The binder covers a positively charged surface on an ArsR family transcriptional regulator from Acidipropionibacterium acidipropionici. Arginines and lysines from helices, strands and a loop surround a patch of threonine, leucine and glutamine.

Target sequence: MSDAKGTPSDDDLVFKALASPVRRQILDLLKESPRTTGEVCAKVQGLDRTTVLQHLRVLERAGIVNGDKVGRQRRLTLAPLPIKRIYDRWIGDYARAAVDLLESLGQ

Starting binder, a nanobody: QVQLQESGGGLVQAGGSLRLSCAASGSISSDNDWTWYRQAPGKQREWVATMFSDGATEYASSVEGRFTLSRDNAKNTVYLQMNSLKPEDTAVYYCNLAQGERQYWGQGTQVTVSS

Predicted starting complex, target first:
Amino acid sequence: MSDAKGTPSDDDLVFKALASPVRRQILDLLKESPRTTGEVCAKVQGLDRTTVLQHLRVLERAGIVNGDKVGRQRRLTLAPLPIKRIYDRWIGDYARAAVDLLESLGQ
Amino acid sequence: QVQLQESGGGLVQAGGSLRLSCAASGSISSDNDWTWYRQAPGKQREWVATMFSDGATEYASSVEGRFTLSRDNAKNTVYLQMNSLKPEDTAVYYCNLAQGERQYWGQGTQVTVSS
């Protein structure tokens, strides 16, 4: 698959994954450092463990979190490339269109 | 449509051991997490241990070193080996299976640890 163009289902998984405050909180935690599942659960207050695990699975299916077994524990890391592809395809293009419009109006 | 059945509970003296089983019927996906919770009378449900689909495990600090998770994939069954049991381990133990965006709960099995 071309990195410049994702399939609709791949993009939809990333948009779904980003459409939750809890999942965005988890991504911010993993942006700071890799963490075990237990460390993520401890920092995400107010949710039981099974609910946090389900959020992690949504992030993993979208390809923006990787989970690997290290020893007996599960290590979670951020995989930011799918987010960059969303930015390039769906956000950056629209930002450029707004800049182009402003330039044409300033003429 | 997954159904869970816990078994293996019972009455045991402090210092003893029990092995709980949680057997699933129905379709199990590759992205599955098995979690044991427990609830003593008048208390909130407490997380005990989790087994991830890749075999990684995590335990609550109150049980680490005493409780061990294992699985038999052919039987779709997860086991909780409970050693060095204490009276404060007395509770109904519940199995939870999370797969996809769904959770499934068993009915629970009573564990009673006498002094």
């Amino acid at each position: 698959m071309s990195d410049a163009k994702g399939t609709p289902s791949d993009d939809d998984l990333v948009f779904k994954a980003l459409a939750s405050p809890v999942r965005r909180q988890i991504l911010d935690l993993l942006k700071e450092s890799p963490r075990t599942t237990g460390e993520v659960c401890a920092k995400v207050q107010g949710l039981d463990r099974t609910t946090v695990l389900q959020h992690l699975r949504v992030l993993e299916r979208a390809g923006i979190v990787n989970g690997d077994k290290v020893g007996r524990q599960r290590r979670l890391t951020l995989a930011p490339l799918p987010i960059k592809r969303i930015y390039d395809r769906w956000i950056g293009d629209y930002a450029r269109a707004a800049v182009d419009l402003l330039e044409s109006l300033g003429q | 449509q997954v159904q869970l059945q816990e078994s293996g509970g019972g009455l045991v003296q402090a210092g003893g051991s029990l092995r709980l089983s949680c057997a699933a019927s129905g379709s199990i996906s590759s992205d599955n997490d098995w979690t044991w919770y427990r609830q003593a009378p008048g208390k909130q449900r407490e997380w005990v241990a989790t087994m991830f689909s890749d075999g990684a495990t995590e335990y609550a600090s109150s049980v680490e070193g005493r409780f061990t998770l294992s699985r038999d994939n052919a039987k779709n069954t997860v086991y909780l080996q409970m050693n060095s049991l204490k009276p404060e381990d007395t509770a109904v133990y519940y199995c939870n299976l999370a797969q996809g965006e769904r959770q499934y709960w068993g009915q629970g099995t009573q564990v009673t640890v006498s002094s």

Numbering is sequential along each chain, with no antibody scheme. All structures and outcomes are computed, and none has been confirmed by experiment. Each design makes substitutions in the reference, the best binder so far.

## Design 1

In CDR2, E58 touches target T37, hydrogen-bonds to the G38 backbone and pairs with R49, while Y59 grazes target R72. Does the E58D, Y59L version improve on the start?

Yes, predicted binding improves, and this becomes the reference. D58 keeps only the salt bridge, while binder E64 gains one with target R72, which may explain the advantage.

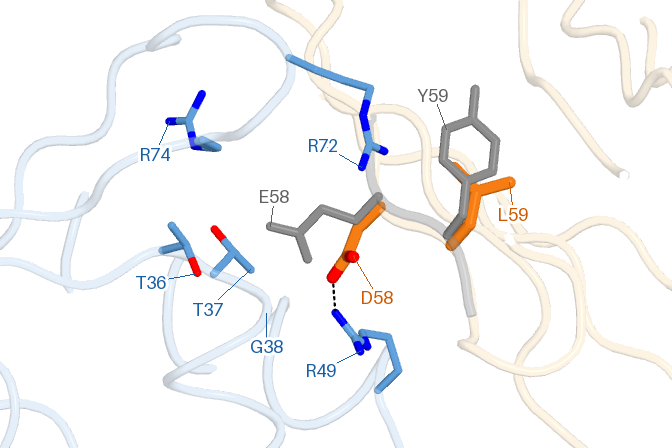
E58D and Y59L, with old side chains gray, new ones orange, and target residues including R49 and R72 blue. The close-ups each come from a single predicted structure, whose polar contacts are dashed; only those that persist from model to model count as bonds in the text.

## Design 2

Binder S53 brushes target R57, and Q103 lies against target T50 and hydrogen-bonds to Q54. Briefly, what do S53D and Q103N do to binding?

They impair it in the prediction. D53 forms salt bridges with target R57 and R74, but N103 keeps only its hydrogen bond, and binder D33 leaves target L53. Lost packing may outweigh the added charge pairs.

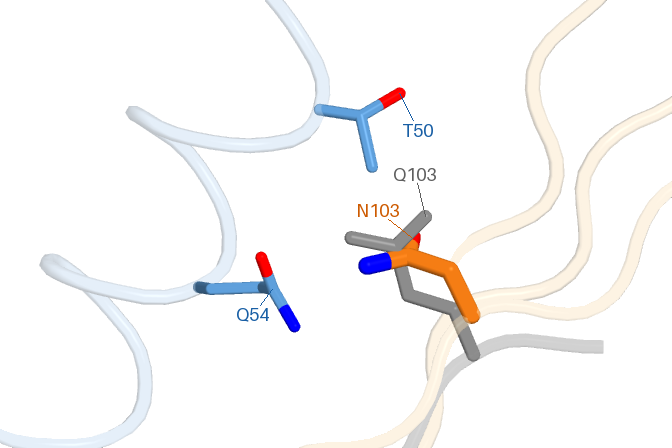
Q103N beside target T50 and Q54.

## Design 3

Binder D31, D58 and E101 pair with target R57, R49 and K16 respectively, and Q103 meets target T50 and Q54. Do D31Y, D58E, E101V and Q103D tend to improve or spoil binding?

They are predicted to spoil it badly, and no reliable binding arrangement emerges. Removing the acids at 31 and 101 is a plausible cause.

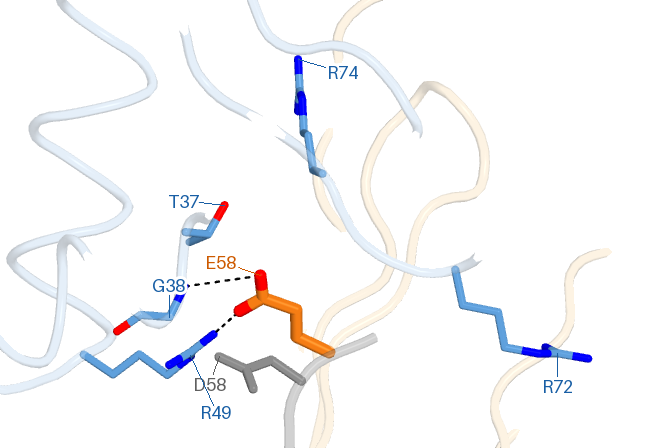
D58E with target T37, G38 and R49.

## Design 4

Binder A56 nestles against target K69, Q73 and R74, while R102 skims target Q54. Does the A56G, R102L version bind better than the reference?

No, predicted binding declines. G56 only grazes target K69 and R72, and L102 makes no lasting contact. Losing alanine's methyl group probably loosens the fit.

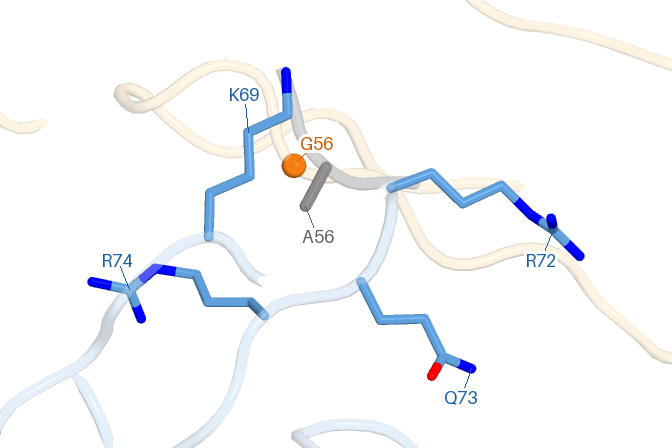
A56G with target K69, R72, Q73 and R74.

## Design 5

In CDR2, G55 lightly touches target K69, and D58 pairs with target R49. What do G55T and D58V mean for binding?

Modelled binding falls sharply, and the binder cannot be placed with confidence. Valine cannot form the salt bridge, and threonine may strain a turn that suits glycine.

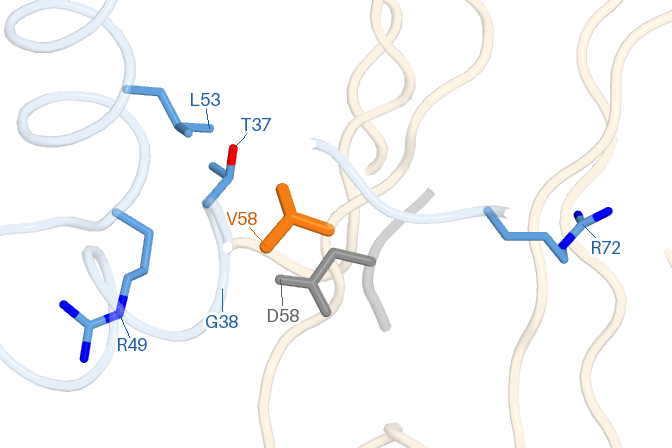
D58V near target T37 and R49.

## Design 6

D33 in CDR1 contacts target L53 and pairs with R57, while binder T57 hydrogen-bonds to target R72 through backbone and side chain. Do D33N and T57I help or harm binding?

They are predicted to harm it greatly, leaving the complex uncertain. The lost charge, the lost hydroxyl or both could be responsible.

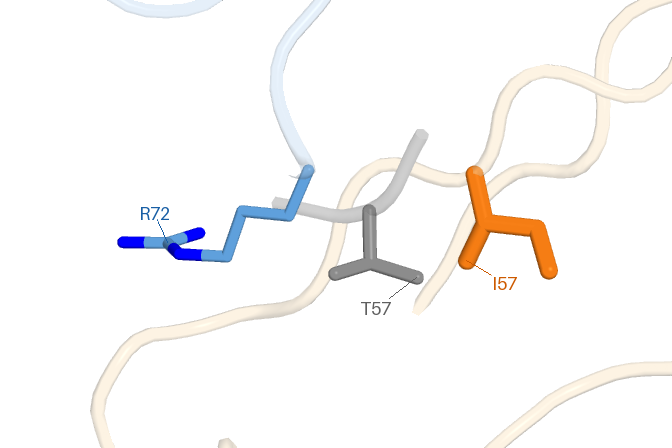
T57I beside target R72.

## Design 7

Binder D58 pairs with target R49, and L59 brushes target R72. Is binding better with D58E and L59R?

No, computed binding declines. E58 keeps the salt bridge, but R59 brings a positive charge close to target R72, so repulsion is the likelier cause.

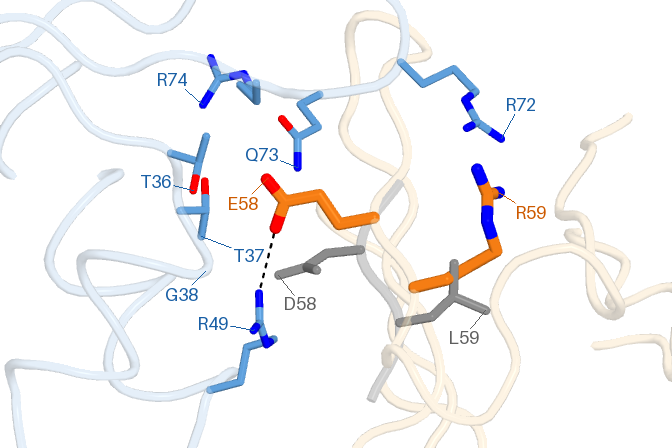
D58E and L59R near target R49 and R72.

## Design 8

Binder A56 rests against target K69, Q73 and R74, near D58 and its salt bridge to target R49. In short, how do A56V and D58E affect binding?

They severely impair predicted binding. E58 keeps the bridge and adds hydrogen bonds to target T37 and the R74 backbone, but V56 misses target Q73. Binder T57 loses its backbone-to-backbone bond with target R72, and D33 leaves target L53, suggesting an unfavorable shift of the loops.

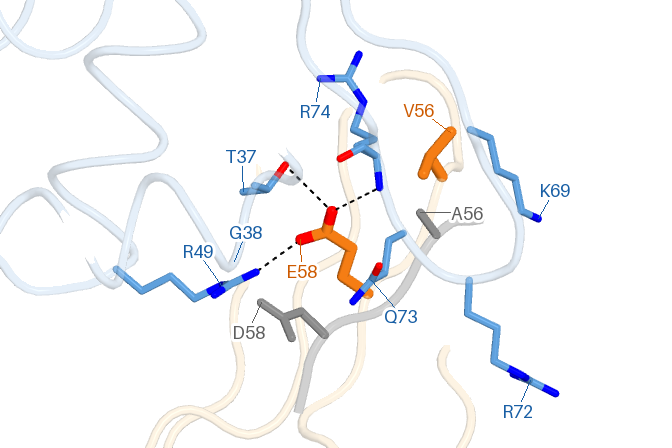
A56V and D58E with target T37, R49, K69 and R74.

## Design 9

In CDR3, N96 and A98 only just reach target T50. Do N96L and A98V tend to improve or spoil binding?

They tend to spoil it, by prediction. L96 settles against target T50 and V98 against target Q54, while binder D33 loses target L53. The contacts do not clearly explain the decline.

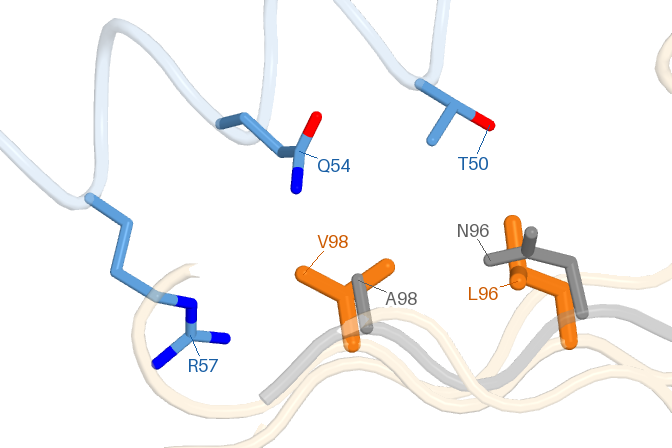
N96L and A98V with target T50, Q54 and R57.

## Design 10

Binder W34 has no stable target contact, A56 meets target K69, Q73 and R74, D58 pairs with target R49, and A98 grazes target T50. Does the W34R, A56V, D58E, A98L version beat the reference?

Yes, predicted binding improves, and all four substitutions carry forward. L98 spreads across target L53, Q54 and R57, V56 adds target R72, and E58 adds a bond to the target G38 backbone. Since A56V and D58E fare poorly as a pair, the rescue lies with W34R, A98L or both. Leucine's reach seems the simpler explanation, though R34, still without a stable contact, could act indirectly.

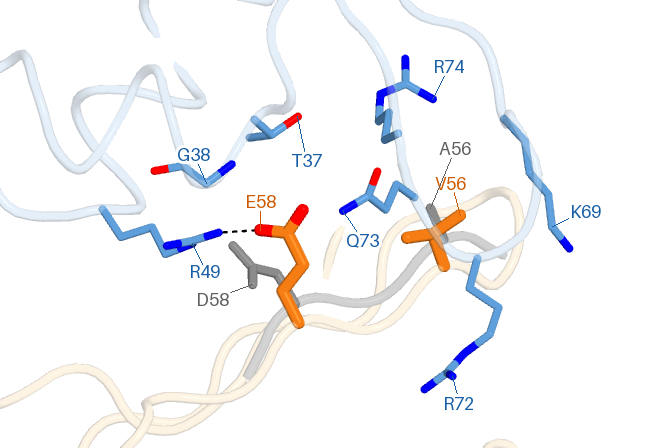
A56V and D58E with target G38, R49, K69 and R72.

## Design 11

Binder V56 and L98 make the contacts just described, L59 has no steady partner, and E101 pairs with target K16 and R61. What happens to binding with V56S, L59Y, L98E and E101G?

Predicted binding drops steeply, with no dependable placement of the binder. Giving up two nonpolar side chains and the E101 salt bridges probably removes too much support.

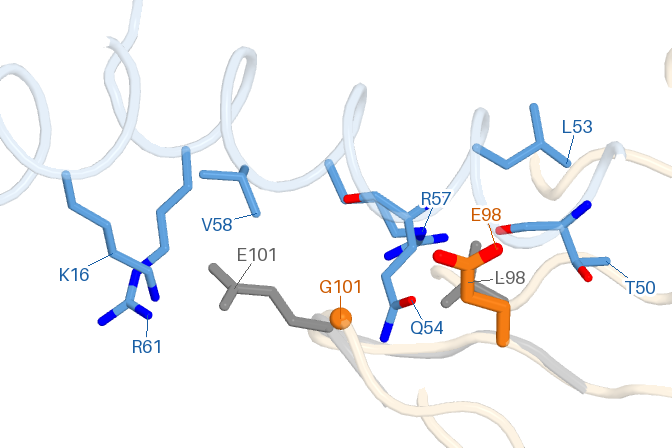
L98E and E101G laid onto the reference pose, near target K16, L53, Q54 and R61.

## Design 12

Binder D33 and E58 pair with target R57 and R49. F52 lies against target T37, L53 and R74, and V56 covers the target region around Q73. Do D33E, F52L, V56L and E58S strengthen or weaken binding?

They are expected to weaken it greatly, and no convincing complex forms. Losing the aromatic ring and the acid at 58 may both matter, but neither is isolated.

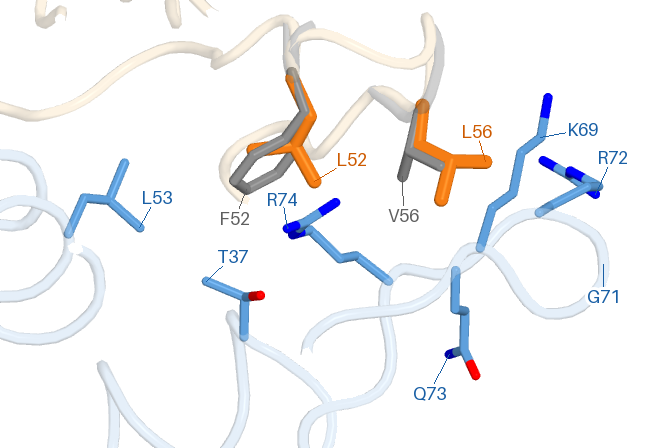
F52L and V56L laid onto the reference pose, near target T37, L53 and R74.

## Design 13

T35 in CDR1 touches target T50, and G100 in CDR3 skims target R57. Does the T35L, G100E version bind better than the reference?

Yes, modelled binding improves, making this the new reference. L35 reaches both target R49 and T50. Binder D33 regains target L53, and S53 and N96 hydrogen-bond to target R57 and T50 respectively, although binder D31 lets go of R57. Leucine probably fills the space better, while E100, with no steady partner, may add long-range attraction.

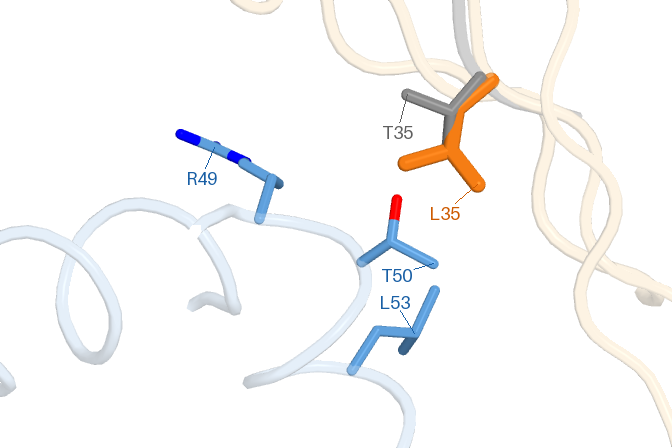
T35L with target R49, T50 and L53.

## Design 14

Binder D54 and E58 form salt bridges with target R74 and R49. Briefly, what do D54W and E58Y do to binding?

They impair it heavily in the prediction, which cannot settle on a complex. Bulky neutral rings probably make poor replacements for acids facing arginines.

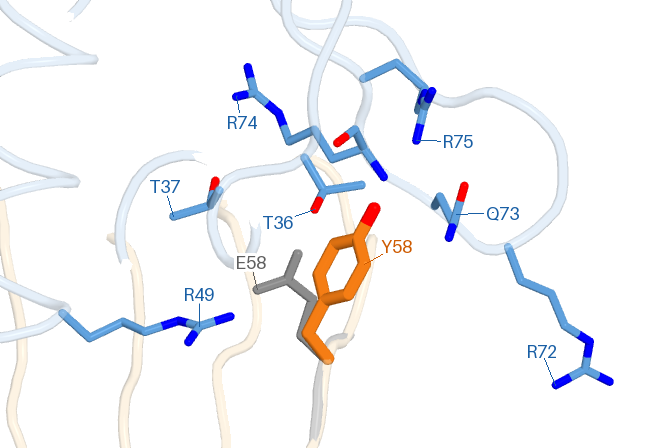
E58Y laid onto the reference pose, near target T37, R49 and R74.

## Design 15

Binder D33 touches target L53 and pairs with R57, while L35 leans on target R49 and T50. Do D33N and L35A tend to improve or spoil binding?

They are predicted to spoil it badly, leaving the binder's position unresolved. This second setback involving D33N suggests that its charge matters, though alanine's shorter reach could contribute.

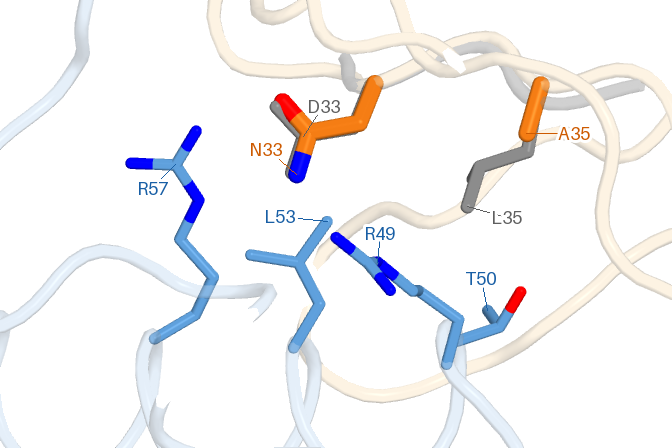
D33N and L35A laid onto the reference pose, with target R49, T50, L53 and R57.

## Design 16

Binder E58 pairs with target R49, and R102 brushes target Q54. Does the E58Y, R102Q version improve binding?

No, predicted binding is far poorer, with no trustworthy arrangement. Because R102 makes so little contact, the lost acid at 58 is the stronger suspect.

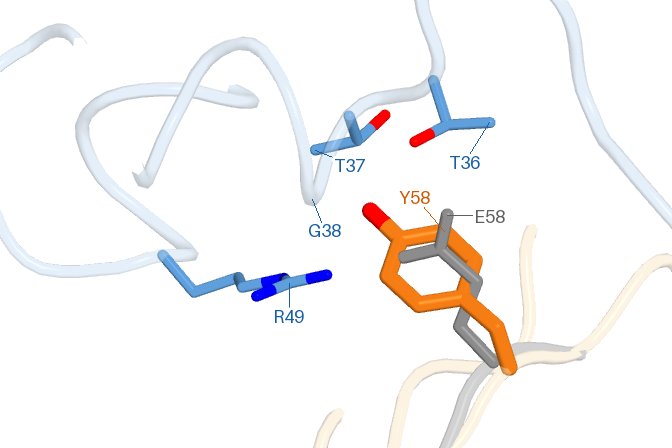
E58Y laid onto the reference pose, with target T37, G38 and R49.

## Design 17

Binder L35 contacts target R49 and T50, and V56 contacts target K69, Q73 and R74. How does binding fare with L35G and V56F?

Computed binding is much worse. G35 loses touch with the target. F56 keeps valine's partners and adds target R72, but binder F52 leaves target T37 and D54 loses its bridge to target R74. A gap at 35 and crowding at 56 are both plausible.

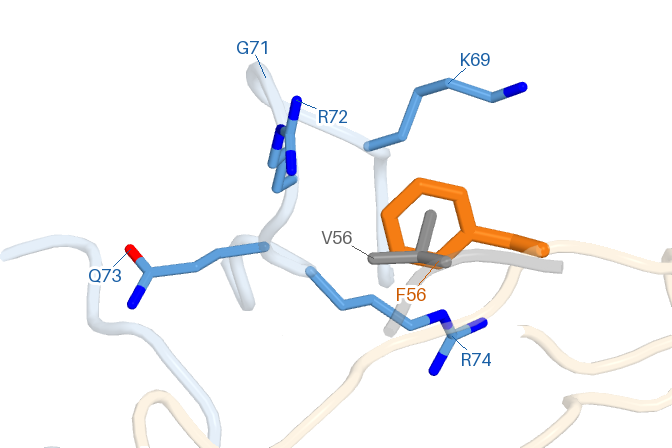
V56F with target K69, R72, Q73 and R74.

## What the target favors

Design 13 is the best overall, with predicted binding far better than the start and a confidently modelled interface. It carries W34R, T35L, A56V, Y59L, A98L and G100E, with glutamate restored at 58.

Final sequence: QVQLQESGGGLVQAGGSLRLSCAASGSISSDNDRLWYRQAPGKQREWVATMFSDGVTELASSVEGRFTLSRDNAKNTVYLQMNSLKPEDTAVYYCNLLQEERQYWGQGTQVTVSS

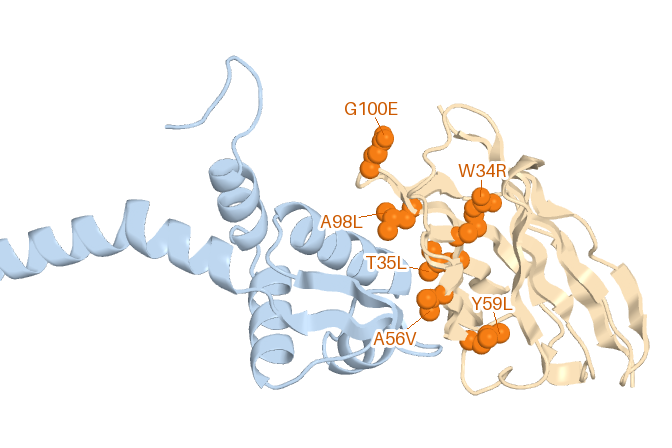
The final complex, with the target pale blue, the binder pale orange and side chains that differ from the start as orange spheres.

The predictions favor binder acids facing the target's positive residues: D33 with R57, D54 with R74, E58 with R49, and E101 with K16 and R61. Either aspartate or glutamate can serve at 58, depending on the accompanying substitutions.

They also favor fitted nonpolar side chains: L35 against target R49 and T50, F52 and L98 around target L53, and alanine or, in the final setting, valine at 56 against target K69, Q73 and R74. Binder Y37, S53, N96 and Q103 supply hydrogen bonds, and framework W47 rests against target R49.

The changes to avoid appear to be neutralizing the paired acids, placing a positive charge near target R72, and shrinking the packing side chains, while a large ring at 56 is also suspect. Because every design combines substitutions, these preferences for single positions remain inferences.